Side-chain replacements in a helical minibinder

The starting design was a minibinder of 94 residues that lay against its target, a polymerase beta nucleotidyltransferase domain-containing protein from Bacillota, mainly through its third and fourth helices. All structures and binding effects described here were computed, and none was tested by experiment.

Target sequence: MIPFIEEIEDIKNQLIKLYNPSKIILFGSCAKGIAKKDSDIDLCVIGDYDNKKNRLMDMLINIESYRDIDFILYRETEWIKYIQDTATFASLINREGVVLYG

Starting binder sequence: SADKSGELGLLLAFMREALALKDAQGNDSRPLFARMVAKLKEFLRDFRAVVREQFKDATTPELRAERKAIIRAHYDRTYVRFAADLQQILRDAQ

Computed backbone of the complex, before any changes:
């Protein structure tokens, strides 16, 4: 079972509303079912944007949550390229994560 | 060419490959990846704390806009340092 599901669902809905991503993947301890009460929420957000630095800043400012969120951002073209290589971090997220949207 | 954020994402992707394989000296690359992830998490945690502090008493749209400018200036400075730290970790590993 995914822990903190109500908070994760709320964060997902905020991301969709504000940024219209193509995919959101939960990874890390929450996706593995080994999260502790103080665990971060680890989210991979895939979408189109001009500047990853500015998008990350905007997400960190605008997304509201009780828990700390660790965002990993990919453009769609990056994502497609990286998941074809089994040794990449994106490939690990793709294999072990839980797709929340897209 | 990709922006700085795209280049950092590519570097992290290549480091995942190194962590699945040994480095050029035959050593396990997983400690290197852990160091880079730790730096990312420190950067994110510190920045979220700044955002919370700046907005905790920003009750009007005008005040929030002023605090956002402060937040952006801080982000720009610390992002440069964070990116440089990751590049140095990679260089030290070669």
């Amino acid at each position: 079972m995914i822990p903190f599901i109500e908070e994760i669902e709320d964060i997902k809905n905020q991301l969709i509303k504000l940024y219209n991503p193509s995919k959101i993947i939960l990874f890390g301890s929450c996706a593995k079912g080994i999260a502790k009460k103080d665990s971060d929420i680890d989210l991979c957000v895939i979408g189109d944007y001009d500047n990853k630095k500015n998008r990350l800043m905007d997400m960190l400012i605008n997304i509201e949550s009780y828990r700390d969120i660790d965002f990993i951002l990919y453009r769609e073209t990056e994502w497609i390229k990286y998941i074809q290589d089994t040794a990449t971090f994106a490939s690990l997220i793709n294999r072990e994560g839980v797709v929340l949207y897209g | 060419s990709a922006d700085k954020s795209g280049e950092l994402g590519l570097l992290l992707a290549f480091m995942r490959e190194a962590l699945a394989l040994k480095d050029a000296q035959g050593n396990d690359s997983r400690p290197l990846f852990a160091r880079m992830v730790a730096k990312l998490k420190e950067f994110l945690r510190d920045f979220r704390a700044v955002v919370r502090e700046q907005f905790k008493d920003a009750t009007t749209p005008e005040l929030r806009a002023e605090r956002k400018a402060i937040i952006r200036a801080h982000y720009d400075r610390t992002y440069v340092r964070f990116a440089a730290d990751l590049q140095q970790i990679l260089r030290d590993a070669q």

The binder's L44, F47, V51, F55 and I71 covered a hydrophobic patch formed by target L56, M57, L60 and I61. Helix 3 offered basic side chains to target D40, D68 and D70, while helix 4 gathered around target K53. Each variant was made from, and compared with, the best binder so far, called the incumbent.

The first variant was R16I/Y75L. Binder R16 had rested on target A87 and T88, while Y75 had lain against target K53 and M57 and hydrogen bonded to their backbone. The predicted effect on binding was unfavorable. I16 found no steady partner, and L75 kept only its contact with target M57. Leucine has no hydroxyl, so the lost hydrogen bonds were a plausible cause, though either replacement could have contributed.

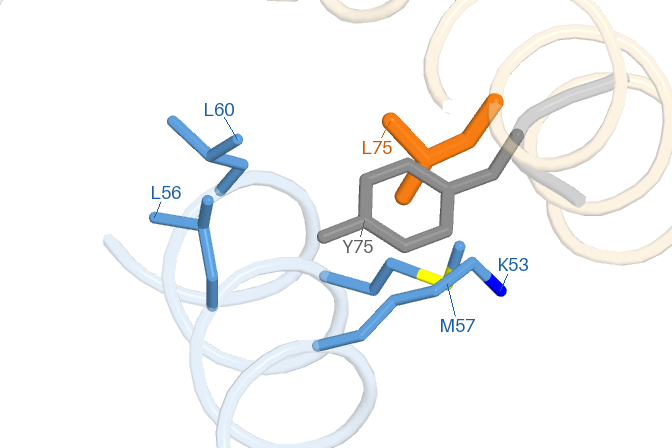
Y75L beside target K53, L56, M57 and L60, with the old side chain gray, the new one orange and the target's residues blue. In every panel, a dashed line is a polar contact in that particular model; the description keeps to bonds found in a majority of the models.

In D3K/D76L, the binder gave up one aspartate that touched target N51 and another that formed a salt bridge with target K53. Its modeled hold became far looser. No reliable pose emerged, but leucine at 76 could not have balanced the lysine's charge, which may account for part of the loss.

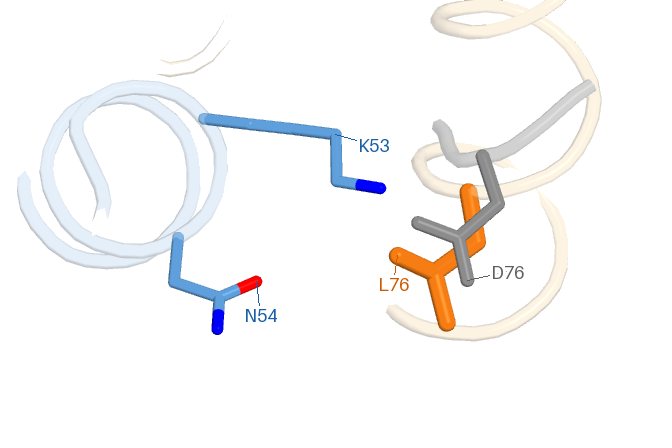
D76L beside target K53 and N54.

S5Y/R52I replaced a serine with no steady contact and an arginine paired with target D68. Computed affinity held about steady. Neither new residue engaged the target, and in a shifted pose binder R48 left target L60 to hydrogen bond with the backbone of target S65. The R52 salt bridge appeared dispensable, or at least replaceable.

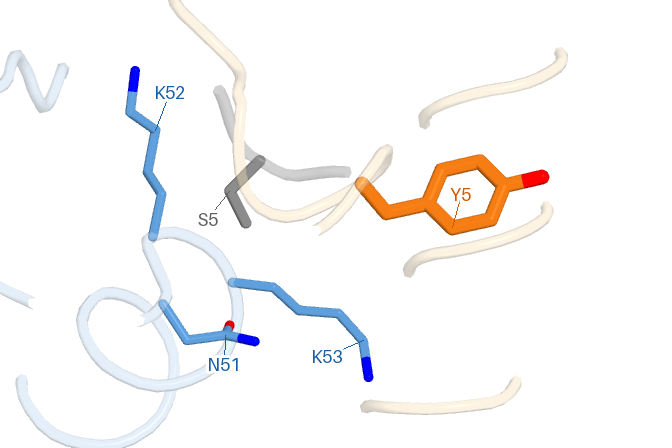
S5Y near target N51, K52 and K53.

L10S/Y79N altered a loop leucine without a steady partner and a tyrosine that leaned on target K53. According to the prediction, the pair made the binder worse at holding the target. The pose was too uncertain to read, although asparagine would be expected to cover less of the lysine's hydrocarbon stem than an aromatic ring did.

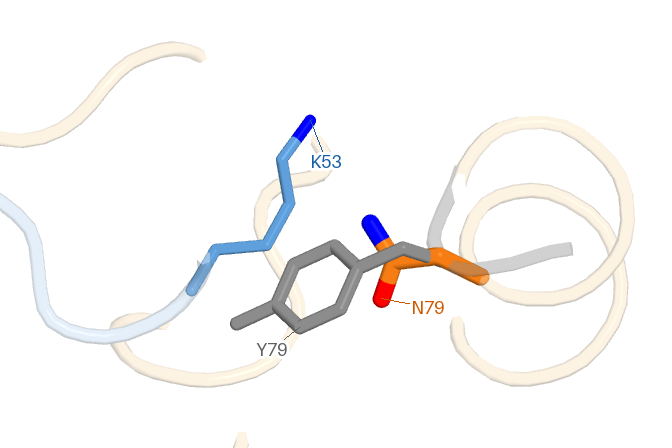
Y79N beside target K53.

Y75T changed only the tyrosine that contacted target K53 and M57 and bonded to their backbone. It pushed predicted binding sharply downward and left no dependable pose. Threonine also carries a hydroxyl, but its short side chain probably could neither reach the backbone nor fill the space left by the ring.

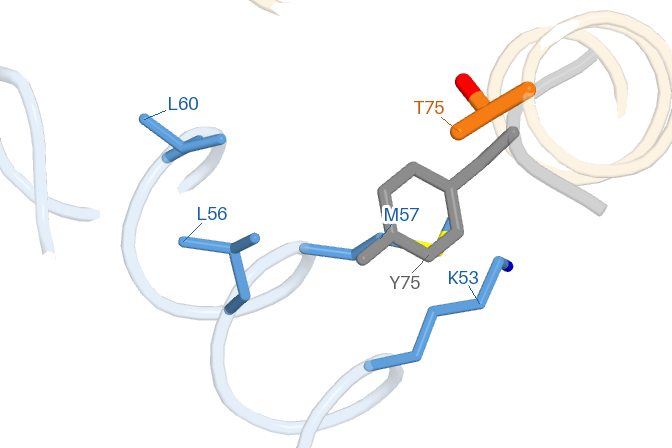
Y75T beside target K53, L56, M57 and L60.

R45Y replaced the helix 3 arginine that paired with target D40. Relative to the incumbent, the variant was predicted to be a roughly equivalent binder. The pose shifted, Y45 only grazed target D68, and binder R48 left target L60. This salt bridge, too, seemed to contribute little.

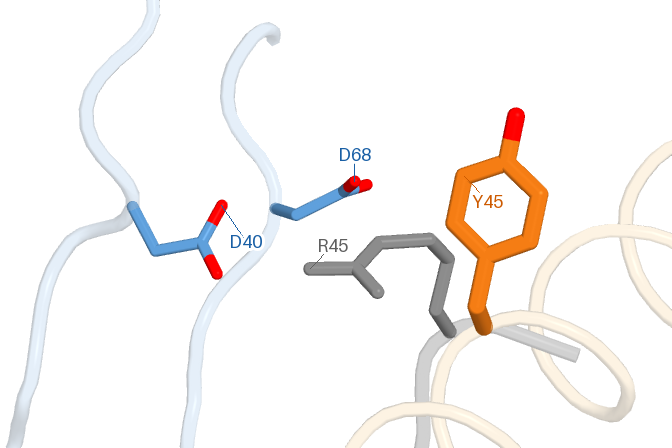
R45Y near target D40 and D68.

R16E reversed the charge of the helix 2 residue lying on target A87 and T88. There was essentially no effect on computed binding. In an adjusted pose, E16 lay against target Y82 and T88, suggesting that the position did not need a positive charge.

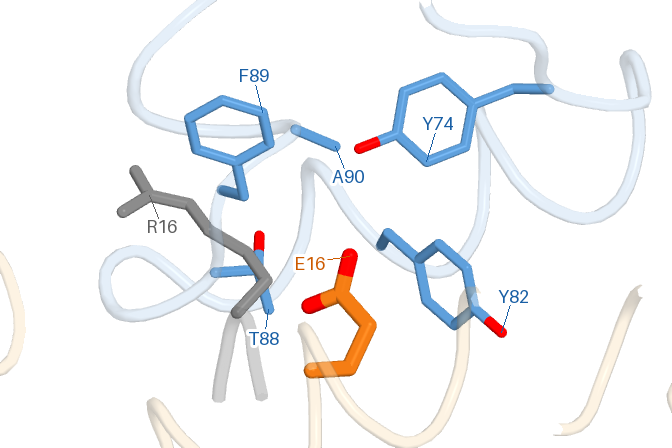
R16E near target Y82, T88 and F89, with the old binder laid onto the new pose.

L10S/L19K exchanged two leucines, neither in steady contact with the target. The modeled hold became tighter, and this variant displaced the starting design as incumbent. S10 stayed out of contact, while K19 reached target A87. The binder also shifted, bringing its F33 onto target T88 and its V37 onto target F89, though its R30 approached the like charge of target R95. The broader packing may have outweighed that repulsion. Because L10S was tolerated here, Y79N became the likelier cause of the earlier loss with L10S/Y79N.

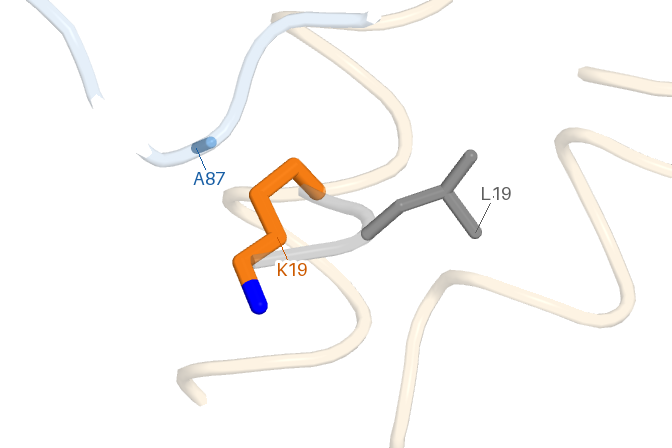
L19K beside target A87, with the old binder laid onto the new pose.

K41R/D76W altered a lysine that now bridged target D42 and D70, and the aspartate paired with target K53. Predicted affinity fell steeply. R41 kept both salt bridges, whereas W76 lay against target K53 with no charge to offer. The contacts therefore pointed to position 76, in keeping with D3K/D76L.

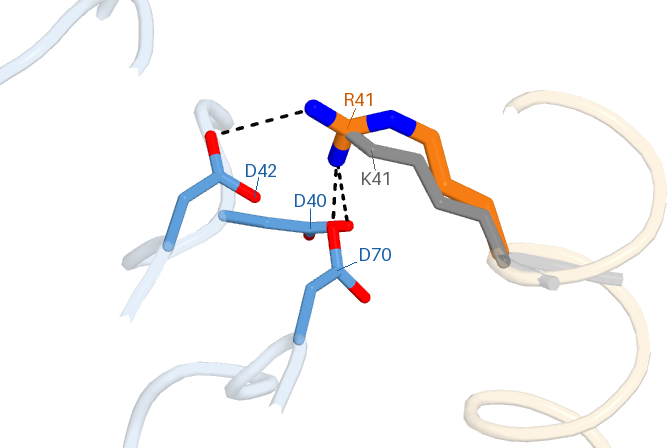
K41R beside target D40, D42 and D70.

N27K changed a loop residue with no steady target contact. According to the prediction, it made the binder better at holding the target, and the variant became the incumbent. K27 made no steady contact either. Elsewhere, binder L11 met target I72, binder Y75 regained a hydrogen bond to the backbone of target M57, and binder E7 drew near the like charge of target E78. The contacts did not explain how the distant lysine brought this about.

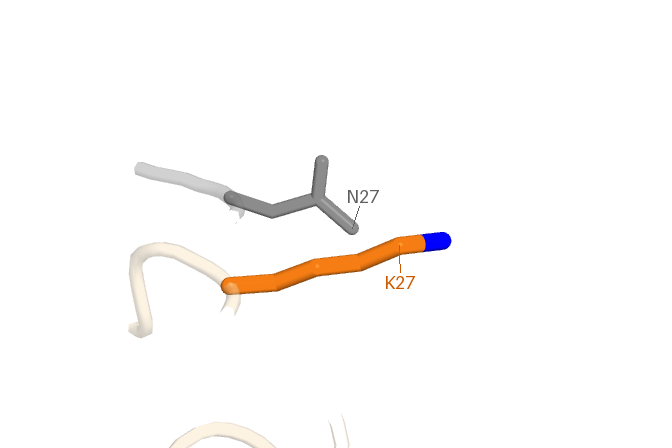
N27K, with no target residue near enough to be drawn.

F33R/Y75F replaced the ring resting on target T88 and F89 and the tyrosine bonded to the backbone of target K53 and M57. Together they drove computed binding far down. R33 merely brushed target A87, and F75 touched target K53 and L56 without hydrogen bonds. As the pose moved, binder R16 took over a salt bridge to target D85 from binder K19. The lost ring and the lost hydroxyl could both have mattered.

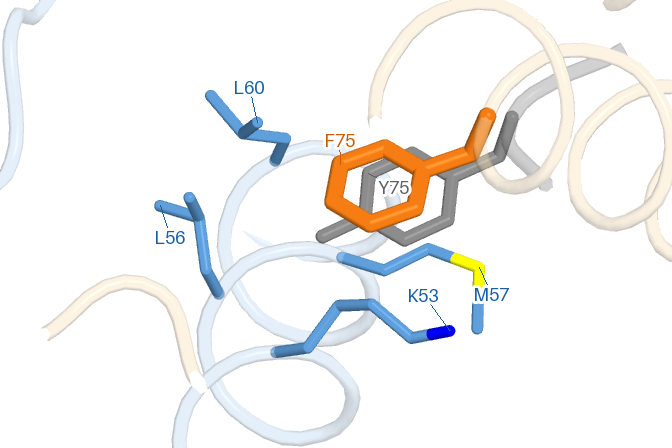
Y75F beside target K53, L56, M57 and L60.

R16N/K41E changed an arginine now hydrogen bonded to target Y82 and the lysine between target D42 and D70. Relative to the incumbent, the result was a far poorer binder in the prediction. N16 settled on target A87, T88 and F89, but E41 scarcely reached target D70, and the shifted binder lost the packing of its L11 and M15. Placing a carboxylate opposite two aspartates was the likely penalty.

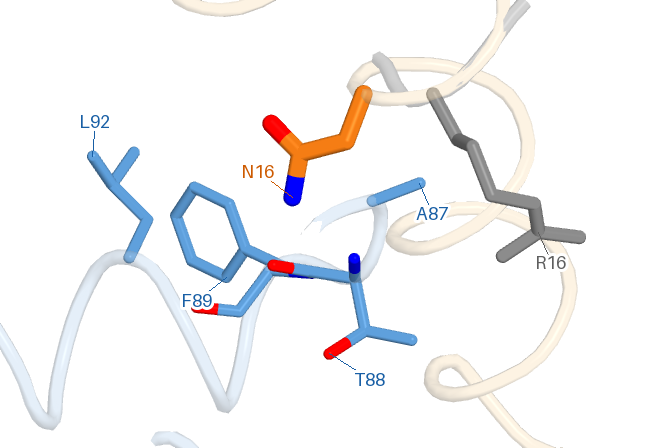
R16N near target A87, T88 and F89, with the old binder laid onto the new pose.

A13R/Y75F replaced an alanine with no steady contact and removed the hydroxyl through which Y75 bonded to the target backbone. The predicted effect was strongly unfavorable. R13 found no partner, and F75 still lay against target K53, L56 and M57, but the hydrogen bonds were gone, as was the salt bridge from binder E7 to target R75. A ring alone seemed insufficient at 75, although an effect of R13 could not be excluded.

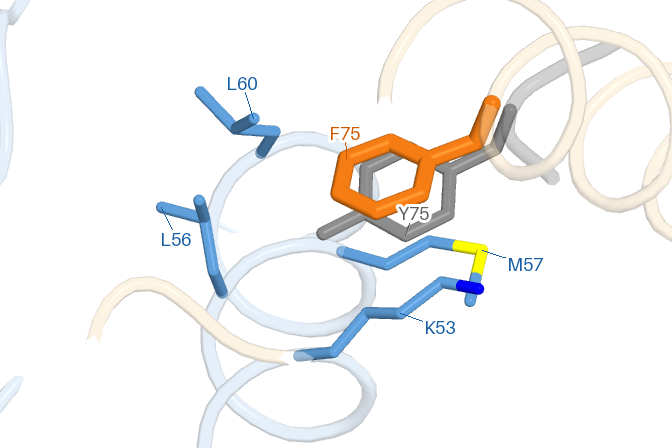
Y75F among target K53, L56, M57 and L60.

K4E/L12F altered a lysine with a backbone hydrogen bond to target N51 and a leucine resting on target Y74. The modeled hold loosened. E4 hardly touched target N51, while F12 spread across target I72, L73 and Y74, and binder L11 lost target I72. The larger ring may have gained its contacts at its neighbor's expense, though the lost hydrogen bond was another possible cause.

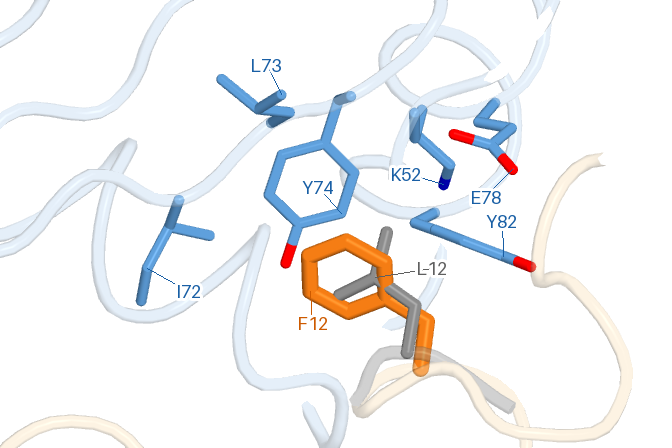
L12F beside target K52, I72, L73 and Y74.

S5E/L12T changed the same leucine on target Y74, along with a serine that now made backbone hydrogen bonds with target K52 and R75. Computed affinity rose, and the variant became the incumbent. E5 had no steady contact, while T12 stayed on target Y74 and added a hydrogen bond to target K52. A small polar side chain plausibly suited this spot between a ring and a lysine, but neither replacement was tested alone.

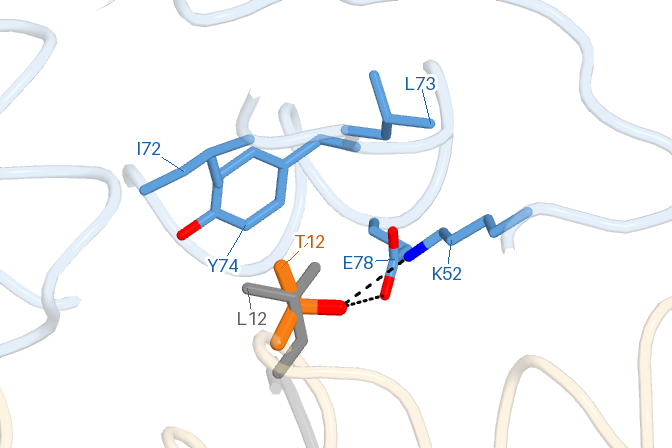
L12T beside target K52, I72, L73 and Y74.

K41V/K68R replaced the lysine bridging target D42 and D70 and another that skimmed target I61. According to the prediction, the binder became much worse at holding the target. Neither new residue kept a steady contact, and the pose moved, separating binder T12 from target Y74 and binder K19 from target A87. As with K41E, loss of the positive charge at 41 was the likeliest explanation.

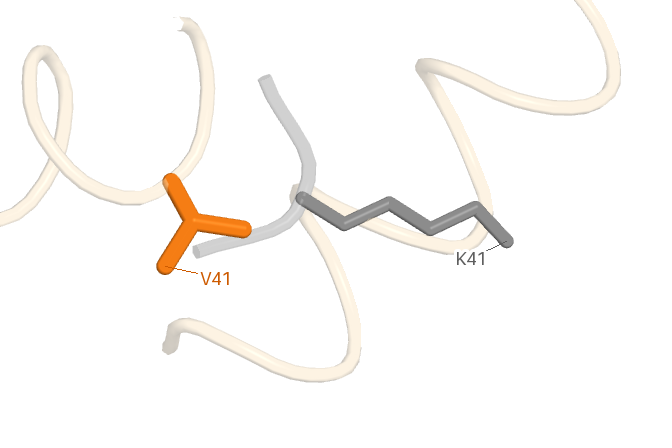
K41V, with the old binder laid onto the new pose and no target residue near enough to be drawn.

D3N neutralized a loop aspartate that lightly touched target Y49, D50 and R75. It left predicted binding about where it was, and the incumbent stayed. N3 made no steady contact, so those glancing interactions had probably counted for little.

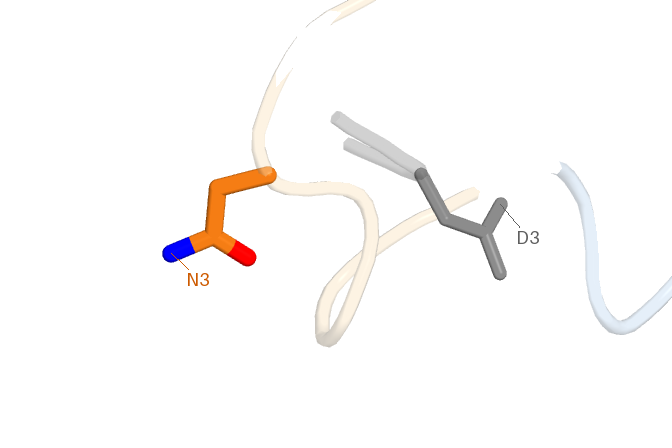
D3N, with the old binder laid onto the new pose and no target residue close enough to appear.

The best design overall carried S5E/L10S/L12T/L19K/N27K. It was predicted to bind far better than the starting design, and its interface was modeled with confidence.

Final binder sequence: SADKEGELGSLTAFMREAKALKDAQGKDSRPLFARMVAKLKEFLRDFRAVVREQFKDATTPELRAERKAIIRAHYDRTYVRFAADLQQILRDAQ

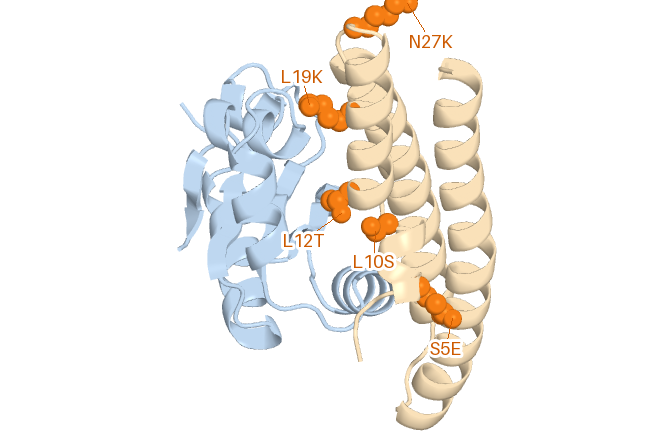
The whole final complex, with the target pale blue, the binder pale orange and the side chains that differ from the start as orange spheres.

The predictions favored a binder that covered target L56, M57, L60 and I61 with hydrophobic side chains at 44, 47, 51, 55 and 71, and flanked that patch with well-matched polar groups. These were a tyrosine at 75 to reach the backbone of target K53 and M57, an aspartate at 76 and probably a ring at 79 against target K53, and a positive charge at 41 for target D42 and D70. Of these, only Y75 was tested by a single replacement.

The better designs also extended the interface, with binder L11 and L40 on target I72 and binder M15, F33 and V37 on target F89. The best had a threonine at 12 between target K52 and Y74, a lysine at 19 paired with target D85, and a lysine at 27 whose benefit remained unexplained. Binder positions 3, 16, 45 and 52 each tolerated at least one replacement. The predictions disfavored variants that shortened Y75 or removed its hydroxyl, stripped the charge from 76, neutralized or reversed the charge at 41 or, less certainly, put a bulky ring at 12 or a charged side chain at 33.